Reading a nanobody interface on a MarR family protein

The target, a MarR family protein from Virgisporangium aurantiacum: MMSRRRRFAVTWRGPLGVARVLRQPPLPAGQLRAMVLAHLRAHPGLDFSPAEVARVLGRPGSRGAIINICKQLVRDGLAVRTQDRPQRFRAAI

The starting binder, a nanobody: QVQLQESGGGLVQAGGSLRLSCAASGTIFRLINMGWYRQAPGKEREFVAAISSRGRTRYADSVKGRFTISRDNAKNTVYLQMNSLKPEDTAVYYCAVDLYDRVTGIVKTYWGQGTQVTVSS

Predicted complex (target, then binder):
Amino acid sequence: MMSRRRRFAVTWRGPLGVARVLRQPPLPAGQLRAMVLAHLRAHPGLDFSPAEVARVLGRPGSRGAIINICKQLVRDGLAVRTQDRPQRFRAAI
Amino acid sequence: QVQLQESGGGLVQAGGSLRLSCAASGTIFRLINMGWYRQAPGKEREFVAAISSRGRTRYADSVKGRFTISRDNAKNTVYLQMNSLKPEDTAVYYCAVDLYDRVTGIVKTYWGQGTQVTVSS
């Protein structure tokens, strides 16, 4: 996990001596997958990297899960990979 | 090269019907999934309907019960029958196909040039 930055507490401190890395709680089973699929389907003219999807959904700490979800969606025929380096995904037709 | 040509658009009164066609060439038609999308001025392109190579269909909620997608493999053509048209259906309608590149494993989406549908109130 991480980096940078996420998903376990990181002990960086700012000028006030406060360490702040927040890991978002897991969503109910299948909810993140539904959110990813809905986002891709809402923008059928565009592809996205998992990092971009994480940012749009307000869940930057879920990038690893979103990578796996995108792979699942491709395996299930619901998304396609449109670029390899970096990986980008779009809703399947 | 894959080419998609839409036709059948036009001006119609609300409550009316139109049938769009999308002729495909440059690919093995019976093996492809095809879809219809639409774009109104100032808006993002949105999904309308899709049909798989096996004939399974999928629809946007806004068109379910009013639009029917079908395919004719002998004519290499996908159709969109649009009934009970509403002014909010006014848009340029595009057909699309996803083609898998067996060498790279990457899908490329091809779009037609579009056909205008205008529904007057």
């Amino acid at each position: 996990m991480m980096s940078r930055r996420r998903r376990f507490a990181v002990t960086w401190r700012g000028p006030l001596g406060v360490a702040r890395v927040l890991r978002q709680p897991p969503l109910p089973a299948g909810q993140l997958r539904a959110m990813v699929l809905a986002h891709l389907r809402a923008h059928p003219g565009l592809d996205f990297s998992p990092a971009e999807v994480a940012r749009v959904l307000g869940r930057p700490g879920s990038r690893g899960a979103i990578i796996n979800i995108c792979k699942q969606l491709v395996r299930d025929g619901l998304a396609v990979r449109t670029q390899d380096r970096p990986q980008r995904f779009r809703a399947a037709i | 090269q894959v080419q998609l040509q839409e036709s059948g658009g036009g001006l119609v009164q609300a409550g009316g019907s139109l049938r769009l066609s999308c002729a495909a060439s440059g690919t093995i038609f019976r093996l492809i999934n095809m879809g219809w999308y639409r774009q109104a001025p100032g808006k993002e392109r949105e999904f309308v309907a899709a049909i798989s190579s096996r004939g399974r269909t999928r629809y946007a909620d806004s068109v379910k019960g009013r639009f029917t997608i079908s395919r004719d493999n002998a004519k290499n053509t996908v159709y969109l029958q649009m009934n009970s048209l509403k002014p909010e259906d006014t848009a340029v309608y595009y057909c699309a196909v996803d083609l898998y590149d067996r060498v790279t494993g990457i899908v490329k989406t091809y779009w037609g040039q579009g056909t205008q549908v205008t529904v007057s109130s």

The target site includes helix residues Arg41 and Ala42, the loop from His43 to Leu46, a strand from Val80 to Gln83 followed by Asp84, and the end of the chain from Arg90 to Ile93. Numbering is sequential along each chain, with no antibody scheme applied.

The binder's CDR3 lies along the target strand, with Ile106 and Val107 packed against it, while Thr109 hydrogen-bonds to target Arg90. Binder Tyr37, Ala50 and Asp98 gather around target Ile93. Binder Glu44 hydrogen-bonds to target His43, and binder Arg58 rests on target Arg41.

All structures and binding effects here are computed, and none is measured. Each mutant is built on and compared with the reference, the best design so far. Its edits are dropped unless it becomes the new reference.

What happens with R58D/A96T/I106Q, one edit in CDR2 and two in CDR3?

Prediction: the mutant binds far worse, and cannot be placed reliably on the target. Asp58 might be expected to suit target Arg41, but it is much shorter than the arginine that reaches the backbone of target Ala92. Gln106 puts a polar group where isoleucine packs along target Arg81 to Asp84, and Thr96 enlarges a residue that grazes target Ile93. Any of these could contribute.

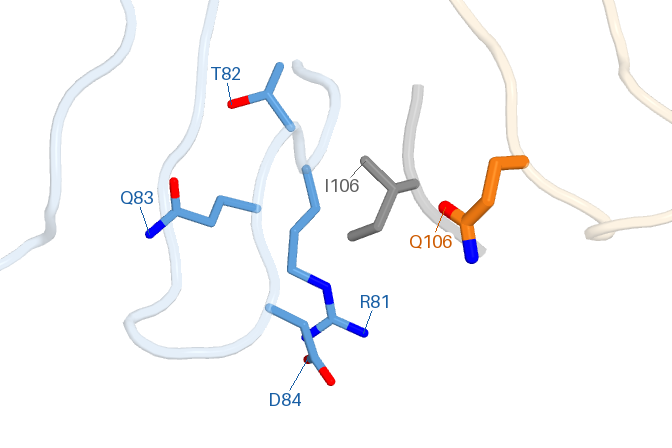
I106Q, overlaid on the reference pose beside target Arg81 to Asp84, with the old side chain gray, the new one orange and target residues blue. The close-ups each come from a single predicted structure, whose polar contacts are dashed; the text counts only contacts that most of the models share.

How does R58W, an aromatic residue in CDR2, fare?

Prediction: computed binding goes down sharply. Tryptophan removes a positive charge close to target Arg41, yet no convincing complex forms. The binder's arginine also packs on Arg41 and hydrogen-bonds to the target backbone, so a long, flexible side chain may fit here in a way that a rigid ring cannot.

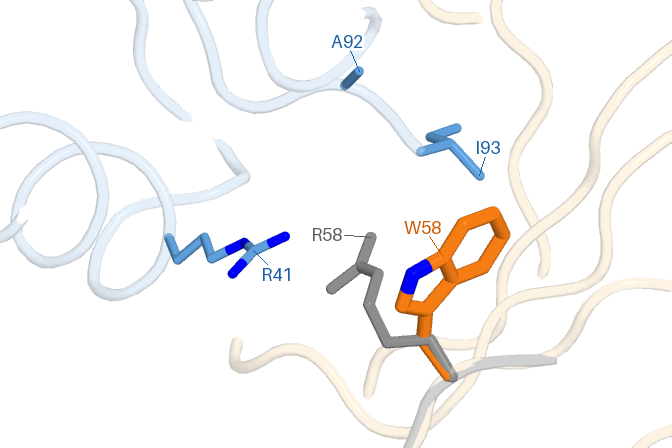
R58W, overlaid on the reference pose near target Arg41, Ala92 and Ile93.

What about N33D/G35S/V107T, which alters CDR1 and CDR3?

Prediction: this mutant comes out behind, with its position on the target uncertain. Binder Asn33 and Gly35 only brush target Ile93, and the edits add charge and bulk near that hydrophobic side chain. Binder Val107 packs on target Val80 and pairs backbone to backbone with target Arg81, and threonine is similar in shape but more polar. This mutant cannot separate the three effects.

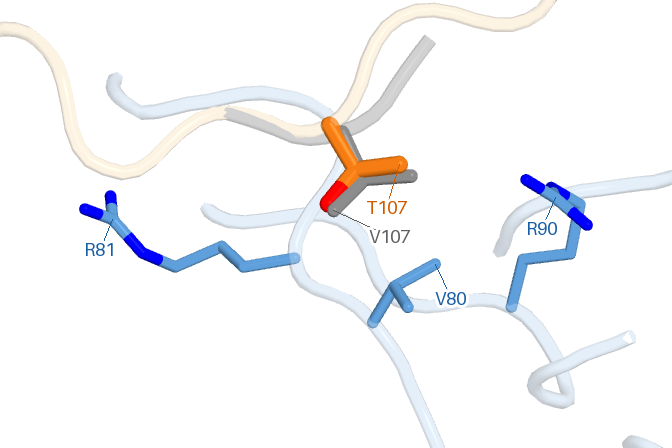
V107T with target Val80, Arg81 and Arg90.

Does M34V, a shorter side chain in CDR1, make a difference?

Prediction: the effect is positive, and M34V enters the reference. Methionine and valine both make only glancing contact with target Ile93, and binder Arg58 loses its hydrogen bond to target Ala92, so the edited residue's contacts do not explain the gain. Position 34 usually points into a nanobody's core, where valine might adjust how the loops sit. In the new reference, binder Asp98 has a salt bridge with target Arg90, and Thr109 packs on that same arginine.

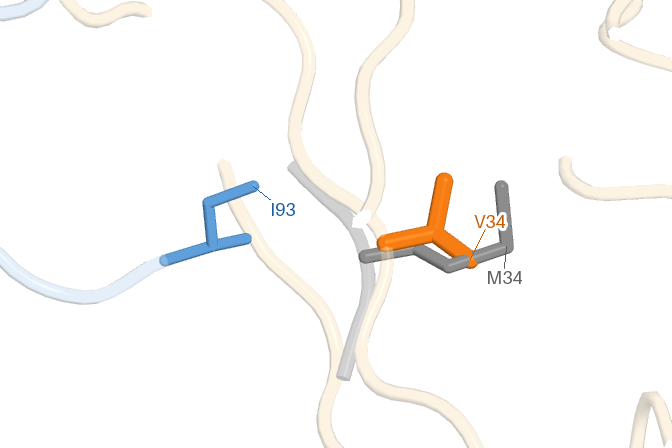
M34V beside target Ile93.

What does A96L do at the base of CDR3?

Prediction: the edit is very damaging. Binder Ala96 is just within reach of target Ile93, so a larger hydrophobic residue might seem a way to add packing. With leucine, however, the model finds no dependable binding mode. There may be too little room, either against the target or among the binder's own residues.

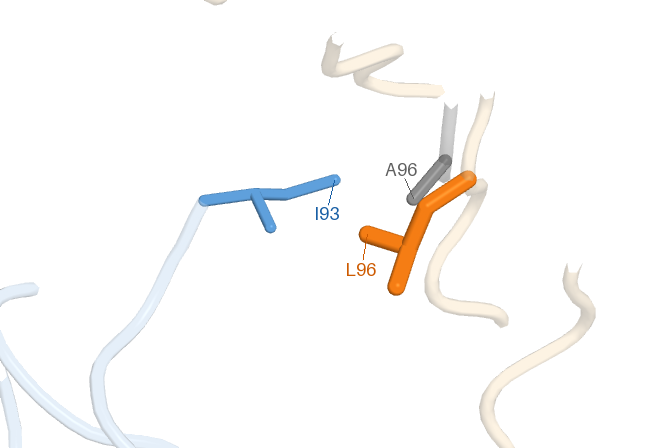
A96L beside target Ile93.

How does R58G/A96V/D98V, which removes two charges, compare?

Prediction: it binds worse, and in a different pose. Binder Asp98 bridges to target Arg90, hydrogen-bonds to the backbone of Ile93 and packs on that residue, whereas Val98 lies against target Ala42. Gly58 skims target Gly45 and Leu46, and Val96 has no consistent partner. Losing the polar anchor at 98 could free the binder to shift, though that edit is not isolated.

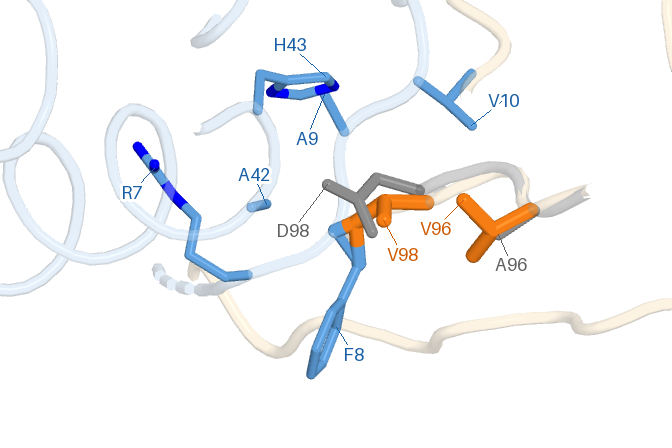
D98V and A96V, with the old binder overlaid on the new pose, near target Arg7 to Val10, Ala42 and His43.

What follows from R56S/I106G/V107H, spanning CDR2 and CDR3?

Prediction: the mutant falls far behind and has no well-defined place on the target. Binder Arg56 has no lasting target contact to lose, which makes the CDR3 edits the likelier cause. Glycine removes the side chain that covers target Arg81 to Asp84, and histidine brings a polar ring to the spot where valine meets target Val80.

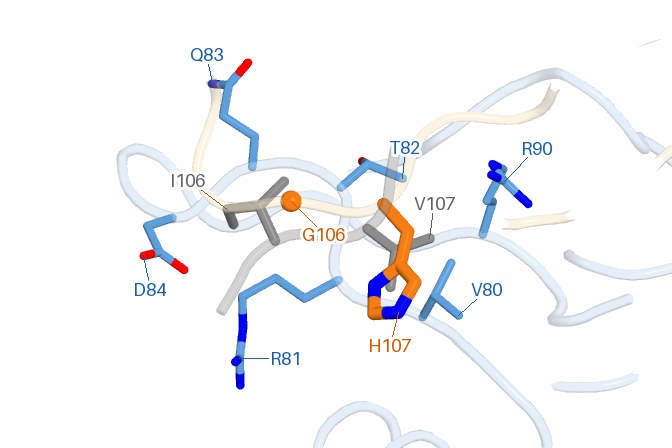
V107H and I106G with target Val80 to Asp84 and Arg90.

What is the effect of A96L/I106E/T109R, all in CDR3?

Prediction: it is strongly negative, with no trustworthy complex to inspect. Glu106 replaces hydrophobic packing with an acid near both target Arg81 and Asp84, and Arg109 replaces the threonine bonded to target Arg90. Since A96L is very damaging by itself, this result says little about the other two edits.

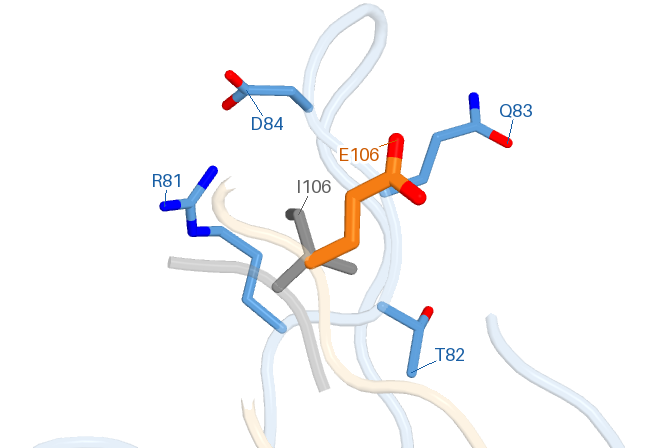
I106E, overlaid on the reference pose along target Arg81 to Asp84.

How does the binder respond to D98R, a charge reversal in CDR3?

Prediction: computed binding drops steeply, and the pose becomes unreliable. Aspartate here pairs with target Arg90 and fits against Ile93. Arginine would turn that attraction into repulsion and need much more space, and either could account for the loss.

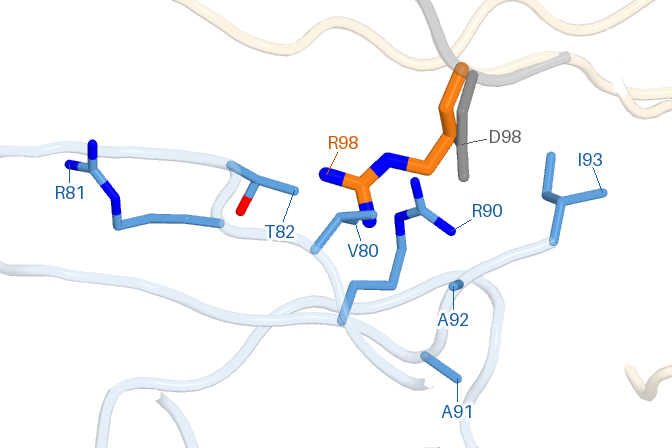
D98R, overlaid on the reference pose near target Val80 to Thr82 and Arg90 to Ile93.

Where do the CDR3 edits V97L/D98L/V107S lead?

Prediction: the mutant binds much worse, without settling into a credible complex. Leu98 is close to aspartate in shape but cannot make its side-chain bonds to the target. Ser107 offers less surface to target Val80, and Leu97 changes a residue at the margin of target Ile93. Their separate costs are unknown.

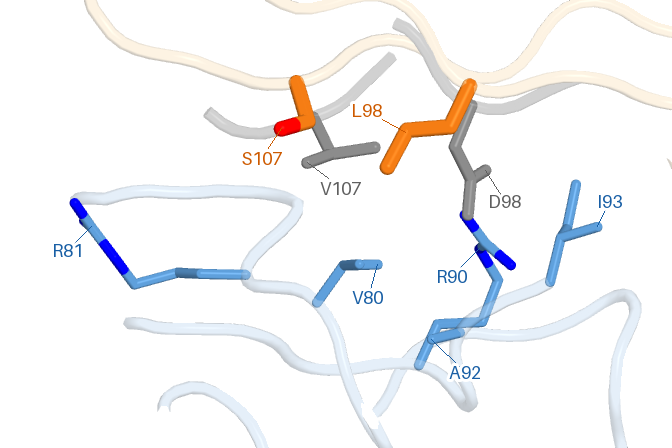
D98L and V107S, overlaid on the reference pose near target Val80, Arg81, Arg90, Ala92 and Ile93.

What does R58H in CDR2 bring?

Prediction: the effect is strongly negative, and the binder's placement is left in doubt. In the current reference, Arg58 is notable only for sitting near the like charge of target Arg41, so the contacts do not explain this loss. As with tryptophan, a ring seems a poor substitute for the flexible arginine.

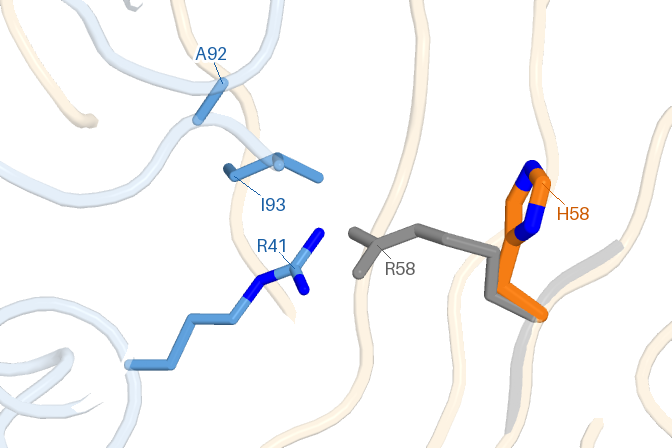
R58H, overlaid on the reference pose near target Arg41, Ala92 and Ile93.

How about N33F/G35R/G105P, in CDR1 and CDR3?

Prediction: the combination is highly damaging and yields no clear docking arrangement. Binder positions 33 and 35 lie at the edge of target Ile93, where two large side chains may cause crowding. Binder Gly105 lightly touches target Arg81, and proline could restrict the backbone just before the residues that follow the target strand.

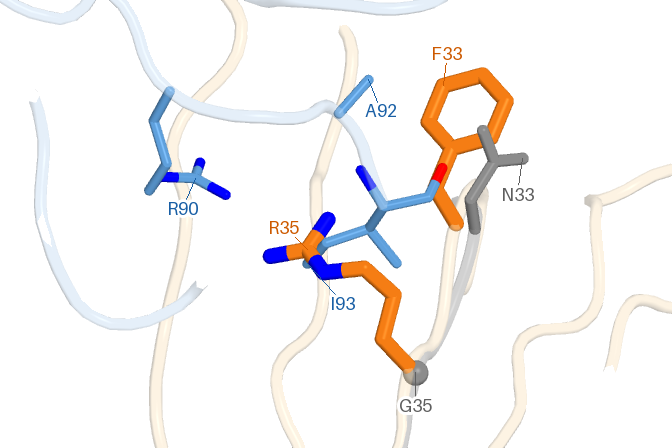
N33F and G35R, overlaid on the reference pose near target Arg90, Ala92 and Ile93.

What happens when T109E adds an acid to CDR3?

Prediction: computed binding goes far down, and no pose is well supported. Binder Thr109 hydrogen-bonds to target Arg90 and packs against it, so glutamate looks like a natural salt-bridge partner. But binder Asp98 already pairs with that arginine, and a second acid might compete with it or sit badly near the target's backbone carbonyls.

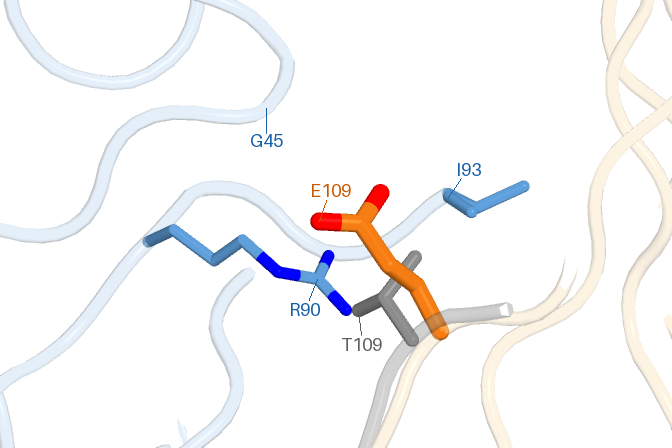
T109E with target Gly45, Arg90 and Ile93.

How does D98Q/I106V/T109V, again within CDR3, perform?

Prediction: it comes out well behind, with no secure fit to the target. Gln98 lacks the charge that pairs with target Arg90, and Val109 lacks the hydroxyl that bonds to it. Val106 offers less side chain to the target strand. Several modest chemical changes may add up.

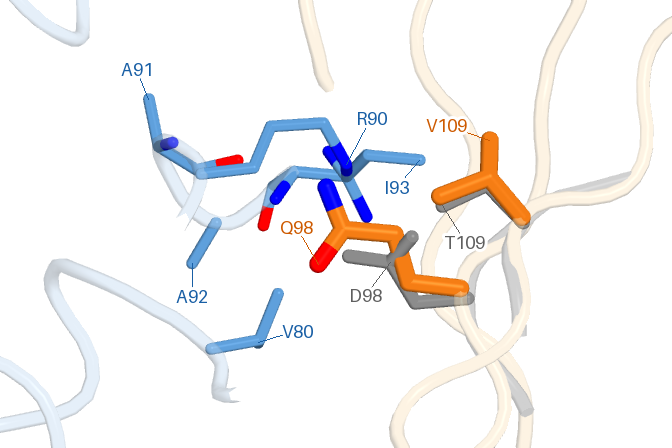
D98Q and T109V, overlaid on the reference pose near target Val80 and Arg90 to Ile93.

And G35S/I106V/T109S, three small changes across CDR1 and CDR3?

Prediction: binding is again much worse, and the complex is unresolved. Ser109 keeps a hydroxyl but loses a methyl group, and Val106 is also one carbon shorter, so packing on target Arg90 and the strand may thin. Ser35 adds bulk near target Ile93. No single edit can be blamed.

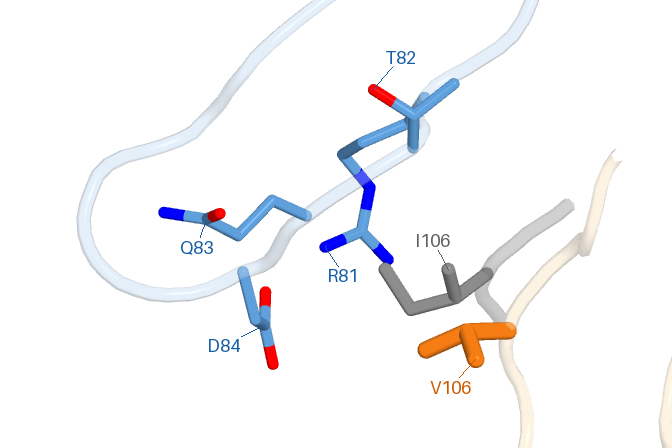
I106V, overlaid on the reference pose along target Arg81 to Asp84.

What does V107T in CDR3 do on its own?

Prediction: the edit is advantageous, and joins M34V in the reference. Threonine keeps valine's branched shape, its packing on target Val80 and its backbone hydrogen bond with target Arg81. These unchanged contacts do not reveal the source of the gain, though a hydroxyl may suit a partly exposed position. The earlier loss with N33D/G35S/V107T now seems more likely to stem from the CDR1 edits, although that mutant also lacked M34V.

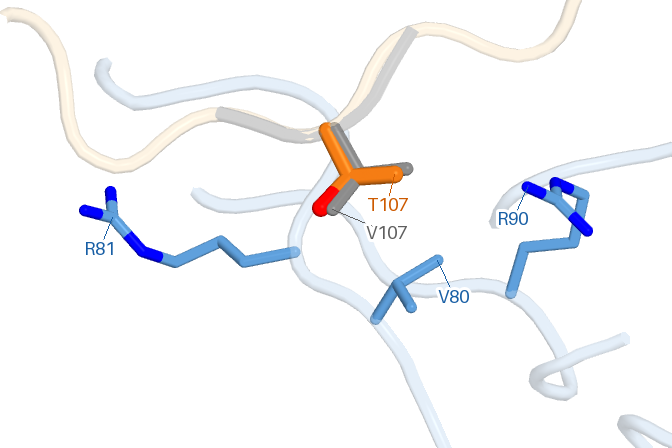
V107T against target Val80, Arg81 and Arg90.

How does R56T/I106L/T109R, in CDR2 and CDR3, turn out?

Prediction: the mutant binds better and becomes the reference. Binder Arg109 hydrogen-bonds to the backbone of target Pro44 and Ala91, and packs on target Arg90 and Ile93 despite sharing Arg90's charge. Leu106 still covers target Arg81 to Gln83 but no longer Asp84. Thr56, like the arginine before it, makes no stable contact. Binder Asp98 loses both its salt bridge and its hydrogen bond to Ile93. The new bonds from Arg109 plausibly compensate, but the credit belongs to the three edits together.

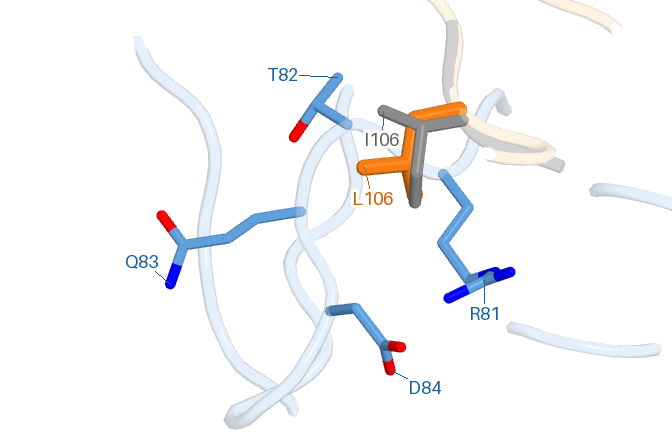
I106L along target Arg81 to Asp84.

The best design overall is M34V/R56T/I106L/V107T/T109R, which is predicted to bind far better than the starting nanobody, with a confidently modelled interface.

Its sequence: QVQLQESGGGLVQAGGSLRLSCAASGTIFRLINVGWYRQAPGKEREFVAAISSRGTTRYADSVKGRFTISRDNAKNTVYLQMNSLKPEDTAVYYCAVDLYDRVTGLTKRYWGQGTQVTVSS

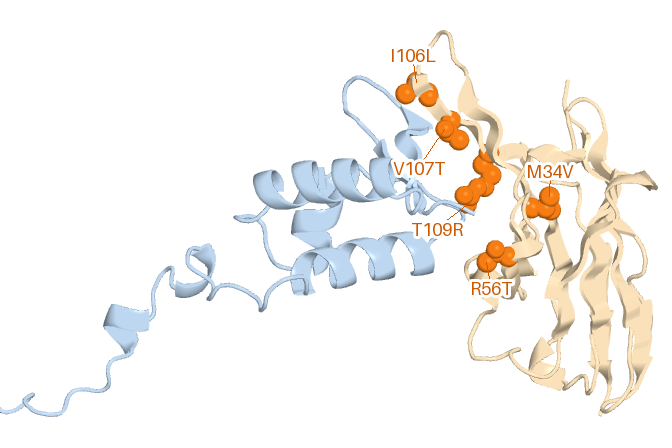
The whole final complex, with the target pale blue, the binder pale orange and side chains that differ from the start as orange spheres.

The predictions favor a CDR3 that follows the target's Val80 to Gln83 strand. Binder position 106 does best with a substantial aliphatic side chain, leucine or isoleucine, although its alternatives appear only in combinations. Position 107 suits a small branched residue, threonine ahead of valine, with its backbone bonded to target Arg81. Position 109 works with threonine bonded to target Arg90 or, in the best design, arginine reaching the target backbone.

Around target Ile93, the predictions favor keeping binder Asn33, Ala50 and Asp98 for packing, small residues at 35 and 96, and valine at 34. Aspartate stays in contact at 98 even once its salt bridge is gone, and every mutant that replaces it comes out behind. Framework Tyr37 and Glu44, never varied here, hold target Pro44 and His43.

The clearest things to avoid are leucine at 96, arginine at 98, glutamate at 109 and tryptophan or histidine in place of Arg58. Charge matching alone is a poor guide on this target, since the best predicted binder keeps arginines next to both target Arg41 and Arg90.